Q: The target is taurine dioxygenase from Halalkalibaculum roseum, possibly one domain of it: MLYDDAGFIKEFTDAASDSFSQFAERYEKYLLERNETEFRKAGHKIKPVALMIGVNEVVEEYEHAKKLLHNNEPDRKLRKSAEKIRNITEHVISELQDLQE

The starting nanobody, numbered sequentially along its chain, is: EVQLQESGGGLVQAGGSLRLSCAASGRTSSTLVMGWFRQAPGKEREFVAEITRIGGSTYYADSVKGRFTISRDNAKNTVYLQMNSLKPEDTAVYYCAAAALRGSPWAYWGQGTQVTVSS

Here is the predicted structure of the unmutated complex.
Amino acid sequence: MLYDDAGFIKEFTDAASDSFSQFAERYEKYLLERNETEFRKAGHKIKPVALMIGVNEVVEEYEHAKKLLHNNEPDRKLRKSAEKIRNITEHVISELQDLQE
Amino acid sequence: EVQLQESGGGLVQAGGSLRLSCAASGRTSSTLVMGWFRQAPGKEREFVAEITRIGGSTYYADSVKGRFTISRDNAKNTVYLQMNSLKPEDTAVYYCAAAALRGSPWAYWGQGTQVTVSS
């Protein structure tokens, strides 16, 4: 029963900060390029991490942006989604870093 | 390793409001989810609400949606449960709980605070 191990949780939260940083970069890049294949890969990688931490708004916005791509929505809507993810991930990373004290 | 202390319980008339607090201390950085459960006499303990330390996402039992609001103050290591439009069936001992991650066992529990809603 190692799921309660404080060392595991620290390693997980440290890795989560890196994962959200990488996700934010890939999200913006592939969404604005309309590269649905790479966009979905980025979402697939972050979903388990986001769900385990419980940051539901990341998953919700990712699902919304998938629909924006599917429906060929204008670039302004894609940029709005990318900005929202950037803001969410910056706050998530900041809060993760605060735990590392 | 983590200690949880509830406060704010009491007696209130139906339709009234109460706000519960739960202060966490100890190694709080290892518990990323906090929440509230309740147990009425003769019934099993039931989930009420939870909130994540990262991102502040909230989740509610259907029986309290729209009436209860969970919130947090990470600087104080405290979560709150604002209970509005209280009903007699909300009468219970309310427990604060904490878990490492969403889906993890609830490893830490407070001692409970009584909420009594009179007709």
């Amino acid at each position: 029963m190692l799921y309660d191990d404080a060392g595991f949780i620290k390693e997980f939260t440290d890795a989560a900060s890196d994962s959200f940083s990488q996700f934010a970069e890939r999200y913006e890049k592939y969404l604005l390029e309309r590269n649905e294949t790479e966009f979905r890969k980025a979402g697939h990688k972050i979903k388990p991490v986001a769900l385990m931490i419980g940051v539901n708004e990341v998953v919700e916005e990712y699902e919304h942006a998938k629909k924006l791509l599917h429906n060929n929505e204008p670039d302004r809507k894609l940029r709005k989604s990318a900005e929202k993810i950037r803001n969410i991930t910056e706050h998530v990373i900041s809060e993760l870093q605060d735990l590392q004290e | 390793e983590v200690q949880l202390q509830e406060s704010g319980g009491g007696l209130v008339q139906a339709g009234g409001s109460l706000r519960l607090s739960c202060a966490a201390s100890g190694r709080t950085s290892s518990t990323l989810v906090m929440g509230w459960f309740r147990q009425a006499p003769g019934k099993e303990r039931e989930f009420v609400a939870e909130i994540t330390r990262i991102g502040g996402s909230t989740y509610y039992a259907d029986s309290v949606k729209g009436r209860f609001t969970i919130s947090r103050d990470n600087a104080k290591n405290t979560v709150y449960l604002q209970m509005n439009s209280l009903k007699p069936e909300d009468t219970a001992v309310y427990y604060c709980a904490a878990a490492a991650l969403r889906g993890s066992p609830w490893a830490y529990w407070g001692q409970g605070t009584q909420v009594t809603v009179s007709s």

How does it sit?

A: All structures and outcomes here are computed, not measured. The nanobody lies against a mostly helical surface. In CDR2, Ile54 nestles among target Ile53, Val55, Val92, Glu95, Leu96 and Leu99. In CDR3, Leu101 meets target Ile9, Phe12 and Met52.

Q: Binder Ser29 grazes target Ile9 and Leu99, Arg53 grazes target Glu95, and Ser57 hydrogen-bonds to the backbone of target Gly54. Would S29G/R53K/S57Q impair recognition?

A: Yes, it is predicted to. The candidate has no reliable pose, so the cause is unclear, though the longer glutamine may miss that backbone bond.

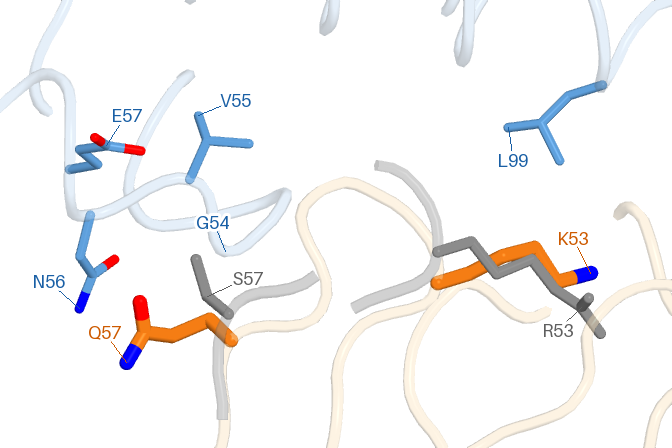
S57Q and R53K near target Gly54, Glu57 and Leu99, with old side chains gray, new ones orange and target residues blue. Each close-up shows one of several predicted models, with close polar atoms joined by dashes; the text follows the consensus of the predictions, so the two can differ.

Q: Binder Ile54 fills its largely hydrophobic site, and Arg102 bonds backbone to backbone with target Met52. Is I54M/R102L beneficial?

A: No, it is predicted to be detrimental, with no dependable pose. Flexible methionine may fit less snugly than branched isoleucine.

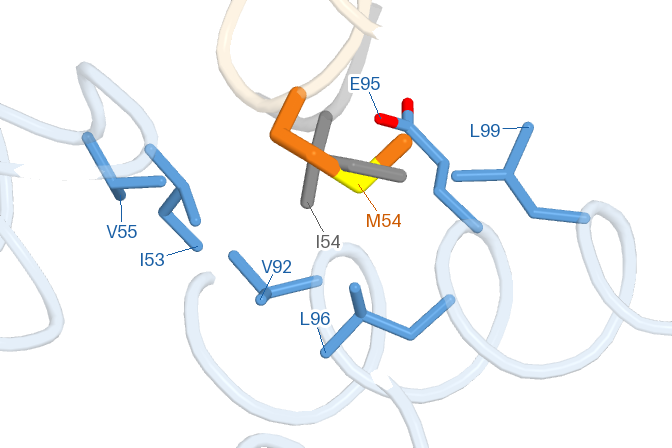
I54M among target Ile53, Val92, Leu96 and Leu99.

Q: Binder Gly55 bonds through its backbone to target Glu95, Ser57 bonds to target Gly54, and Ala100 touches target Ile9. What would G55L/S57N/A100R do to binding?

A: It is predicted to strengthen it greatly, making this the best design so far. Leu55 keeps the backbone bond and covers target Val55, His91 and Val92. Asn57 keeps its bond and adds one to target Glu57. Arg100 forms a salt bridge with target Asp5, bonds to the backbone of target Tyr3 and Asp4, and rests on target Phe8. Added burial and charge pairing probably both contribute.

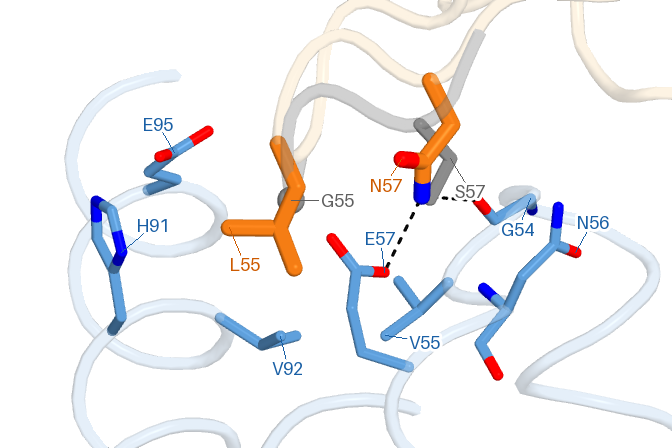
G55L and S57N beside target Gly54, Val55, Glu57, His91 and Val92.

Q: Binder Asn57 bonds to target Gly54 and Glu57, while Arg102 lies against target Met52 and Gly54. Does N57D/R102Y hurt recognition?

A: Yes, severely in the prediction, and no clear pose emerges. Aspartate may be repelled by target Glu57, though the tyrosine could also matter.

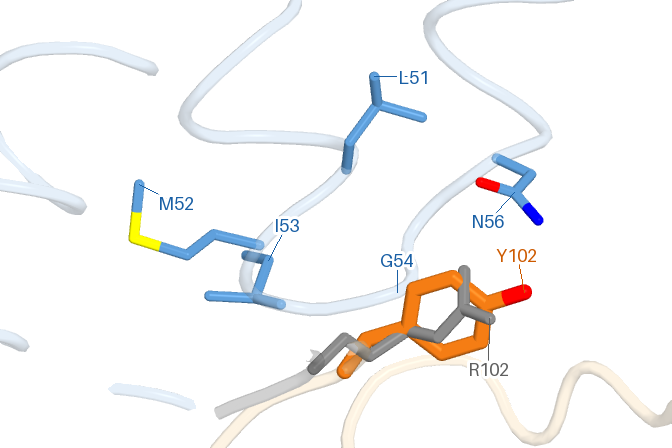
R102Y near target Leu51, Met52 and Gly54.

Q: Binder Ser29 touches target Leu99, Ile54 contacts target Ile53, Val92, Glu95 and Leu96, and Leu55 covers target Val55, His91 and Val92. Does S29W/I54N/L55Y help engagement?

A: No, it is predicted to be very harmful, leaving the pose uncertain. Burying polar asparagine among hydrophobic side chains is a plausible cost.

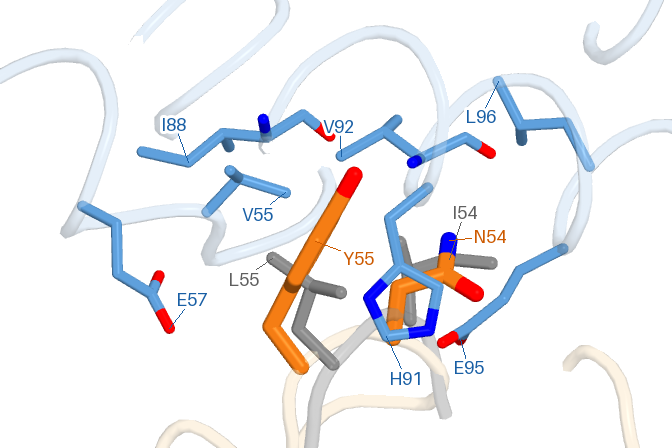
L55Y and I54N, overlaid on the earlier pose, near target Val55, His91, Val92 and Leu96.

Q: Binder Arg53 rests on target Leu99, and Leu55 on target Val55, His91 and Val92. What should R53L/L55Y do to binding?

A: Probably weaken it sharply, with no trustworthy pose. Tyrosine may be too bulky, or removing arginine may cost attraction to this acidic target.

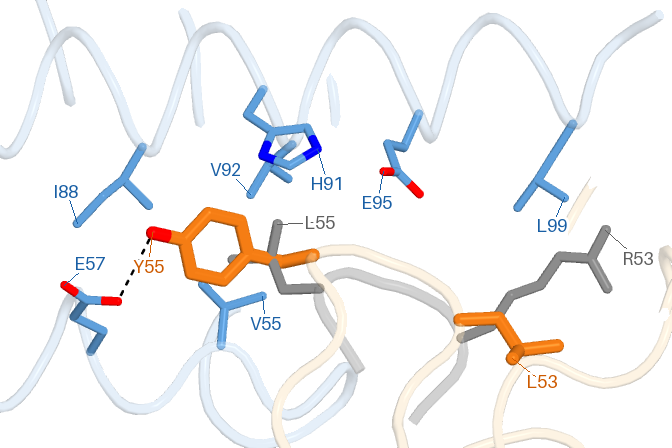
L55Y and R53L near target His91, Glu95 and Leu99.

Q: Binder Arg27 touches target Asp5 and Ala6, and Leu55 reaches target His91 and Val92. R27Y/L55V would impair recognition: true?

A: True, according to the prediction. Tyr27 keeps the same neighbors but lacks the positive charge. Val55 still touches target Val55 and bonds to target Glu95, yet seems too short to reach the histidine and the second valine.

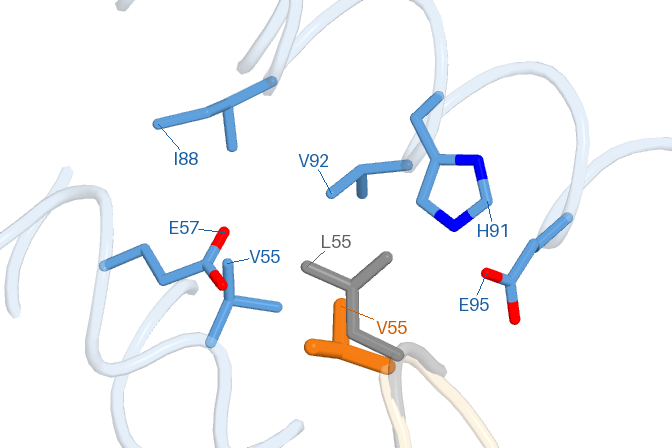
L55V facing target Val55, His91 and Val92.

Q: Binder Leu101 lies against target Phe8, Phe12 and Met52, while Ala107 has no lasting contact. Can L101F/A107I be considered beneficial?

A: Yes, it is predicted to be, and it becomes the best design so far. Phe101 keeps those partners, and its ring plausibly suits the aromatic patch. Binder Ser29 gains target Ile9 and Leu32 gains target Ile53, though Arg100's bond to target Tyr3 is among the losses. Ile107 stays off the interface, but an indirect contribution is possible.

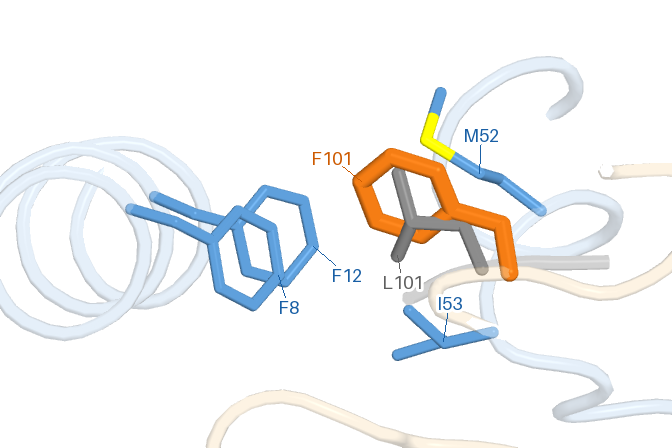
L101F against target Phe8, Phe12 and Met52.

Q: Binder Thr31 has no stable contact, Leu55 covers target Val55, His91 and Val92, and Phe101 occupies the aromatic patch. How would T31V/L55S/F101L affect binding?

A: The prediction is weaker binding. Val31 makes no stable contact either, and Leu101 keeps the ring's partners. Ser55 bonds to target Glu57 but gives up the hydrophobic cover, apparently a poor trade.

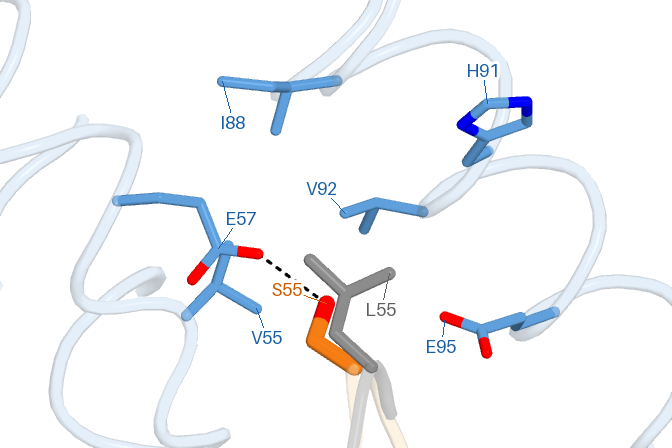
L55S near target Val55, Glu57 and His91.

Q: Binder Ile54 contacts target Ile53, Val92, Glu95 and Leu96, and Phe101 contacts target Phe8, Phe12 and Met52. Would I54L/F101I damage recognition?

A: Yes, the predicted loss is large. Ile101 keeps the same partners, but binder Leu54 and Leu55 both lose target Val92. Shape seems to matter beyond hydrophobicity.

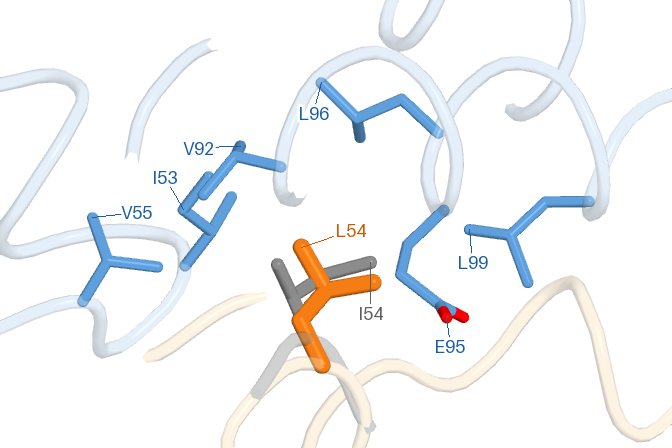
I54L among target Ile53, Val92 and Leu96.

Q: Binder Asn57 bonds to target Gly54 and Glu57, Arg100 pairs with target Asp5, and Phe101 meets target Phe8 and Phe12. Is N57Q/R100I/F101S an advantage?

A: No, it is a major predicted setback, without a convincing pose. Removing both the charge and the ring probably undermines CDR3's hold.

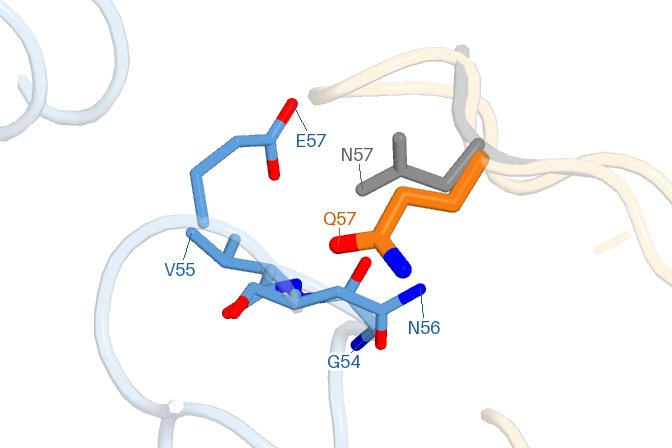
N57Q, overlaid on the earlier pose, beside target Gly54, Asn56 and Glu57.

Q: Binder Leu55 covers target Val55, His91 and Val92, and Arg102 touches target Gly54 while bonding to target Met52. What do you expect from L55Y/R102V?

A: Weaker predicted binding. Val102 keeps the backbone bond and leans on target Met52. Tyr55 reaches target Glu57 and Ile88 but loses target Val92. The ring can therefore be accommodated, though perhaps less well than leucine.

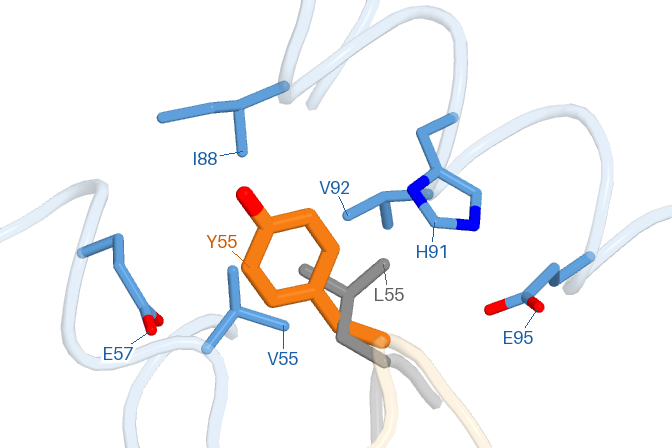
L55Y near target Glu57, Ile88, His91 and Val92.

Q: Binder Asn57 bonds to target Gly54 and Glu57, and Phe101 sits by target Phe8, Phe12 and Met52. N57D/F101L would impair recognition: true?

A: True, as modelled. Asp57 trades both bonds for one to the backbone of target Asn56, perhaps avoiding the nearby negative charge. Leu101 keeps its partners, but binder Leu55 loses its bond to target Glu95.

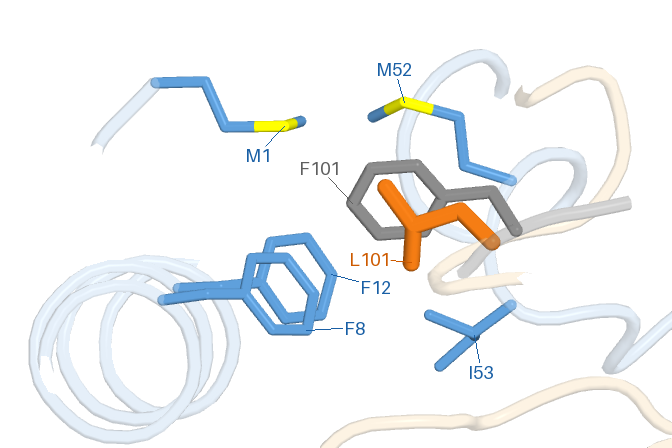
F101L beside target Phe8, Phe12 and Met52.

Q: Binder Leu32 touches target Phe12, Ile53 and Leu99, Arg100 pairs with target Asp5, and Tyr108 brushes that aspartate. Does L32W/R100K/Y108W benefit engagement?

A: No, it is predicted to be highly detrimental, and the pose is unresolved. Tryptophan may crowd leucine's space, and lysine may not reproduce arginine's geometry.

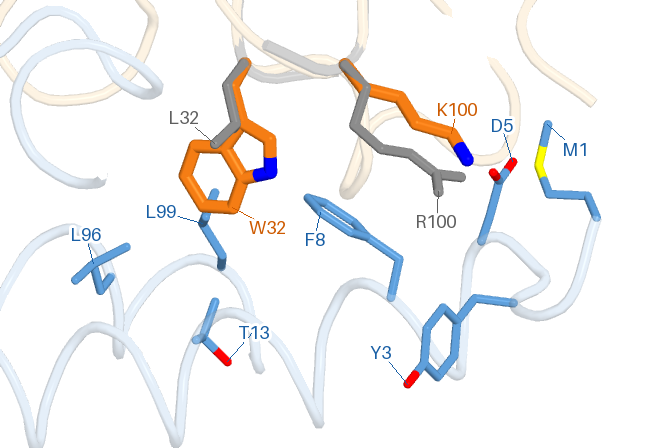
L32W and R100K, overlaid on the earlier pose, near target Asp5, Phe8 and Leu99.

Q: Binder Asn57 bonds to target Gly54 and Glu57, Arg100 engages target Asp5 and Phe8, and Phe101 also touches that phenylalanine. What would N57S/R100A/F101V do to binding?

A: Probably weaken it greatly. Ser57 keeps only the bond to target Gly54, Ala100 loses the salt bridge and merely skims target Phe8, and Val101 no longer reaches that ring. The smaller side chains seem to leave the surface underfilled.

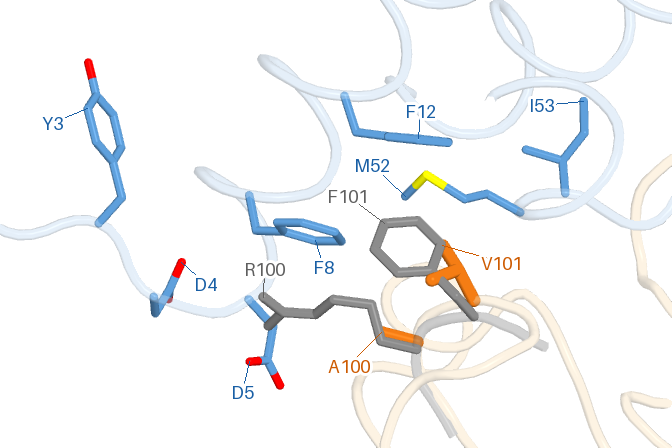
F101V and R100A near target Asp5, Phe8 and Phe12.

Q: Binder Ser30 hydrogen-bonds to target Asp5, Tyr59 to target Asn56, and Ile54 sits among target Ile53, Val92 and Leu96. Would S30V/I54F/Y59S impair recognition?

A: Yes, heavily in the prediction, with no credible pose. Both hydrogen bonds are probably lost, and phenylalanine may overfill the site.

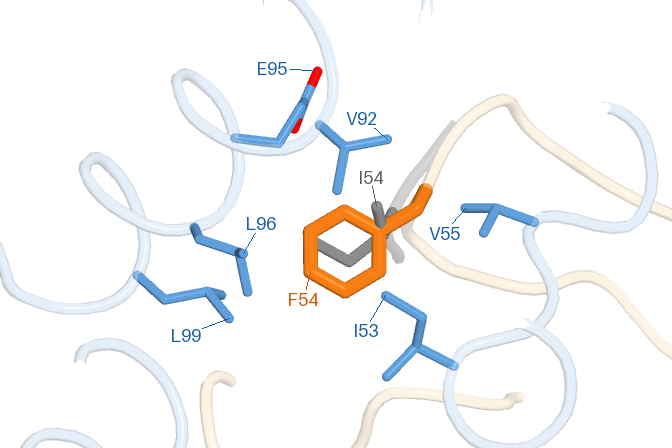
I54F among target Ile53, Val92, Leu96 and Leu99.

Q: Binder Arg27 rests on target Asp5, and Leu32 on target Phe12, Ile53 and Leu99. Is R27L/L32Y beneficial?

A: No, it is predicted to do great harm, and the candidate finds no settled pose. Crowding by tyrosine or the lost positive charge could be responsible.

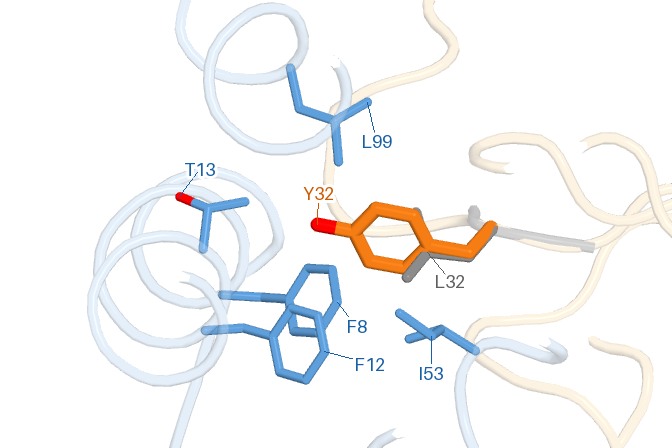
L32Y, overlaid on the earlier pose, near target Phe12, Ile53 and Leu99.

Q: Which design is best overall?

A: The one carrying G55L/S57N/A100R/L101F/A107I. Its predicted binding is far better than the start's, with moderate confidence in the interface: EVQLQESGGGLVQAGGSLRLSCAASGRTSSTLVMGWFRQAPGKEREFVAEITRILGNTYYADSVKGRFTISRDNAKNTVYLQMNSLKPEDTAVYYCAAARFRGSPWIYWGQGTQVTVSS

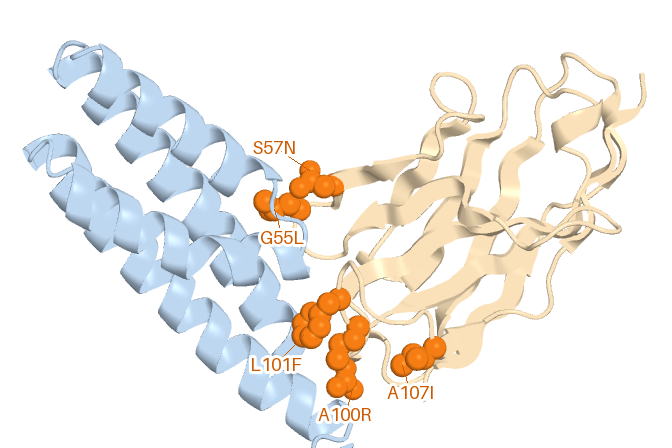
The final complex, with the target pale blue, the binder pale orange and side chains that differ from the start as orange spheres.

Q: What does this target want from a binder?

A: Replacements always came in groups, so each preference is an inference. The predictions favor well-fitted hydrophobic side chains: binder Ile54 and Leu55 around target Val92, Leu32 between target Phe12, Ile53 and Leu99, and Phe101 against target Phe8, Phe12 and Met52.

Around these, they favor positive Arg100 opposite target Asp5, with Arg27 and Ser30 nearby, and neutral Asn57 bonding to target Gly54 and Glu57. They also retain the backbone bonds from binder Leu55 to target Glu95 and from Arg102 to target Met52.

They argue against aromatic bulk at binder position 32, reshaping 54, a smaller residue or tyrosine at 55, negative charge at 57, and giving up the arginine at 100 or the ring at 101.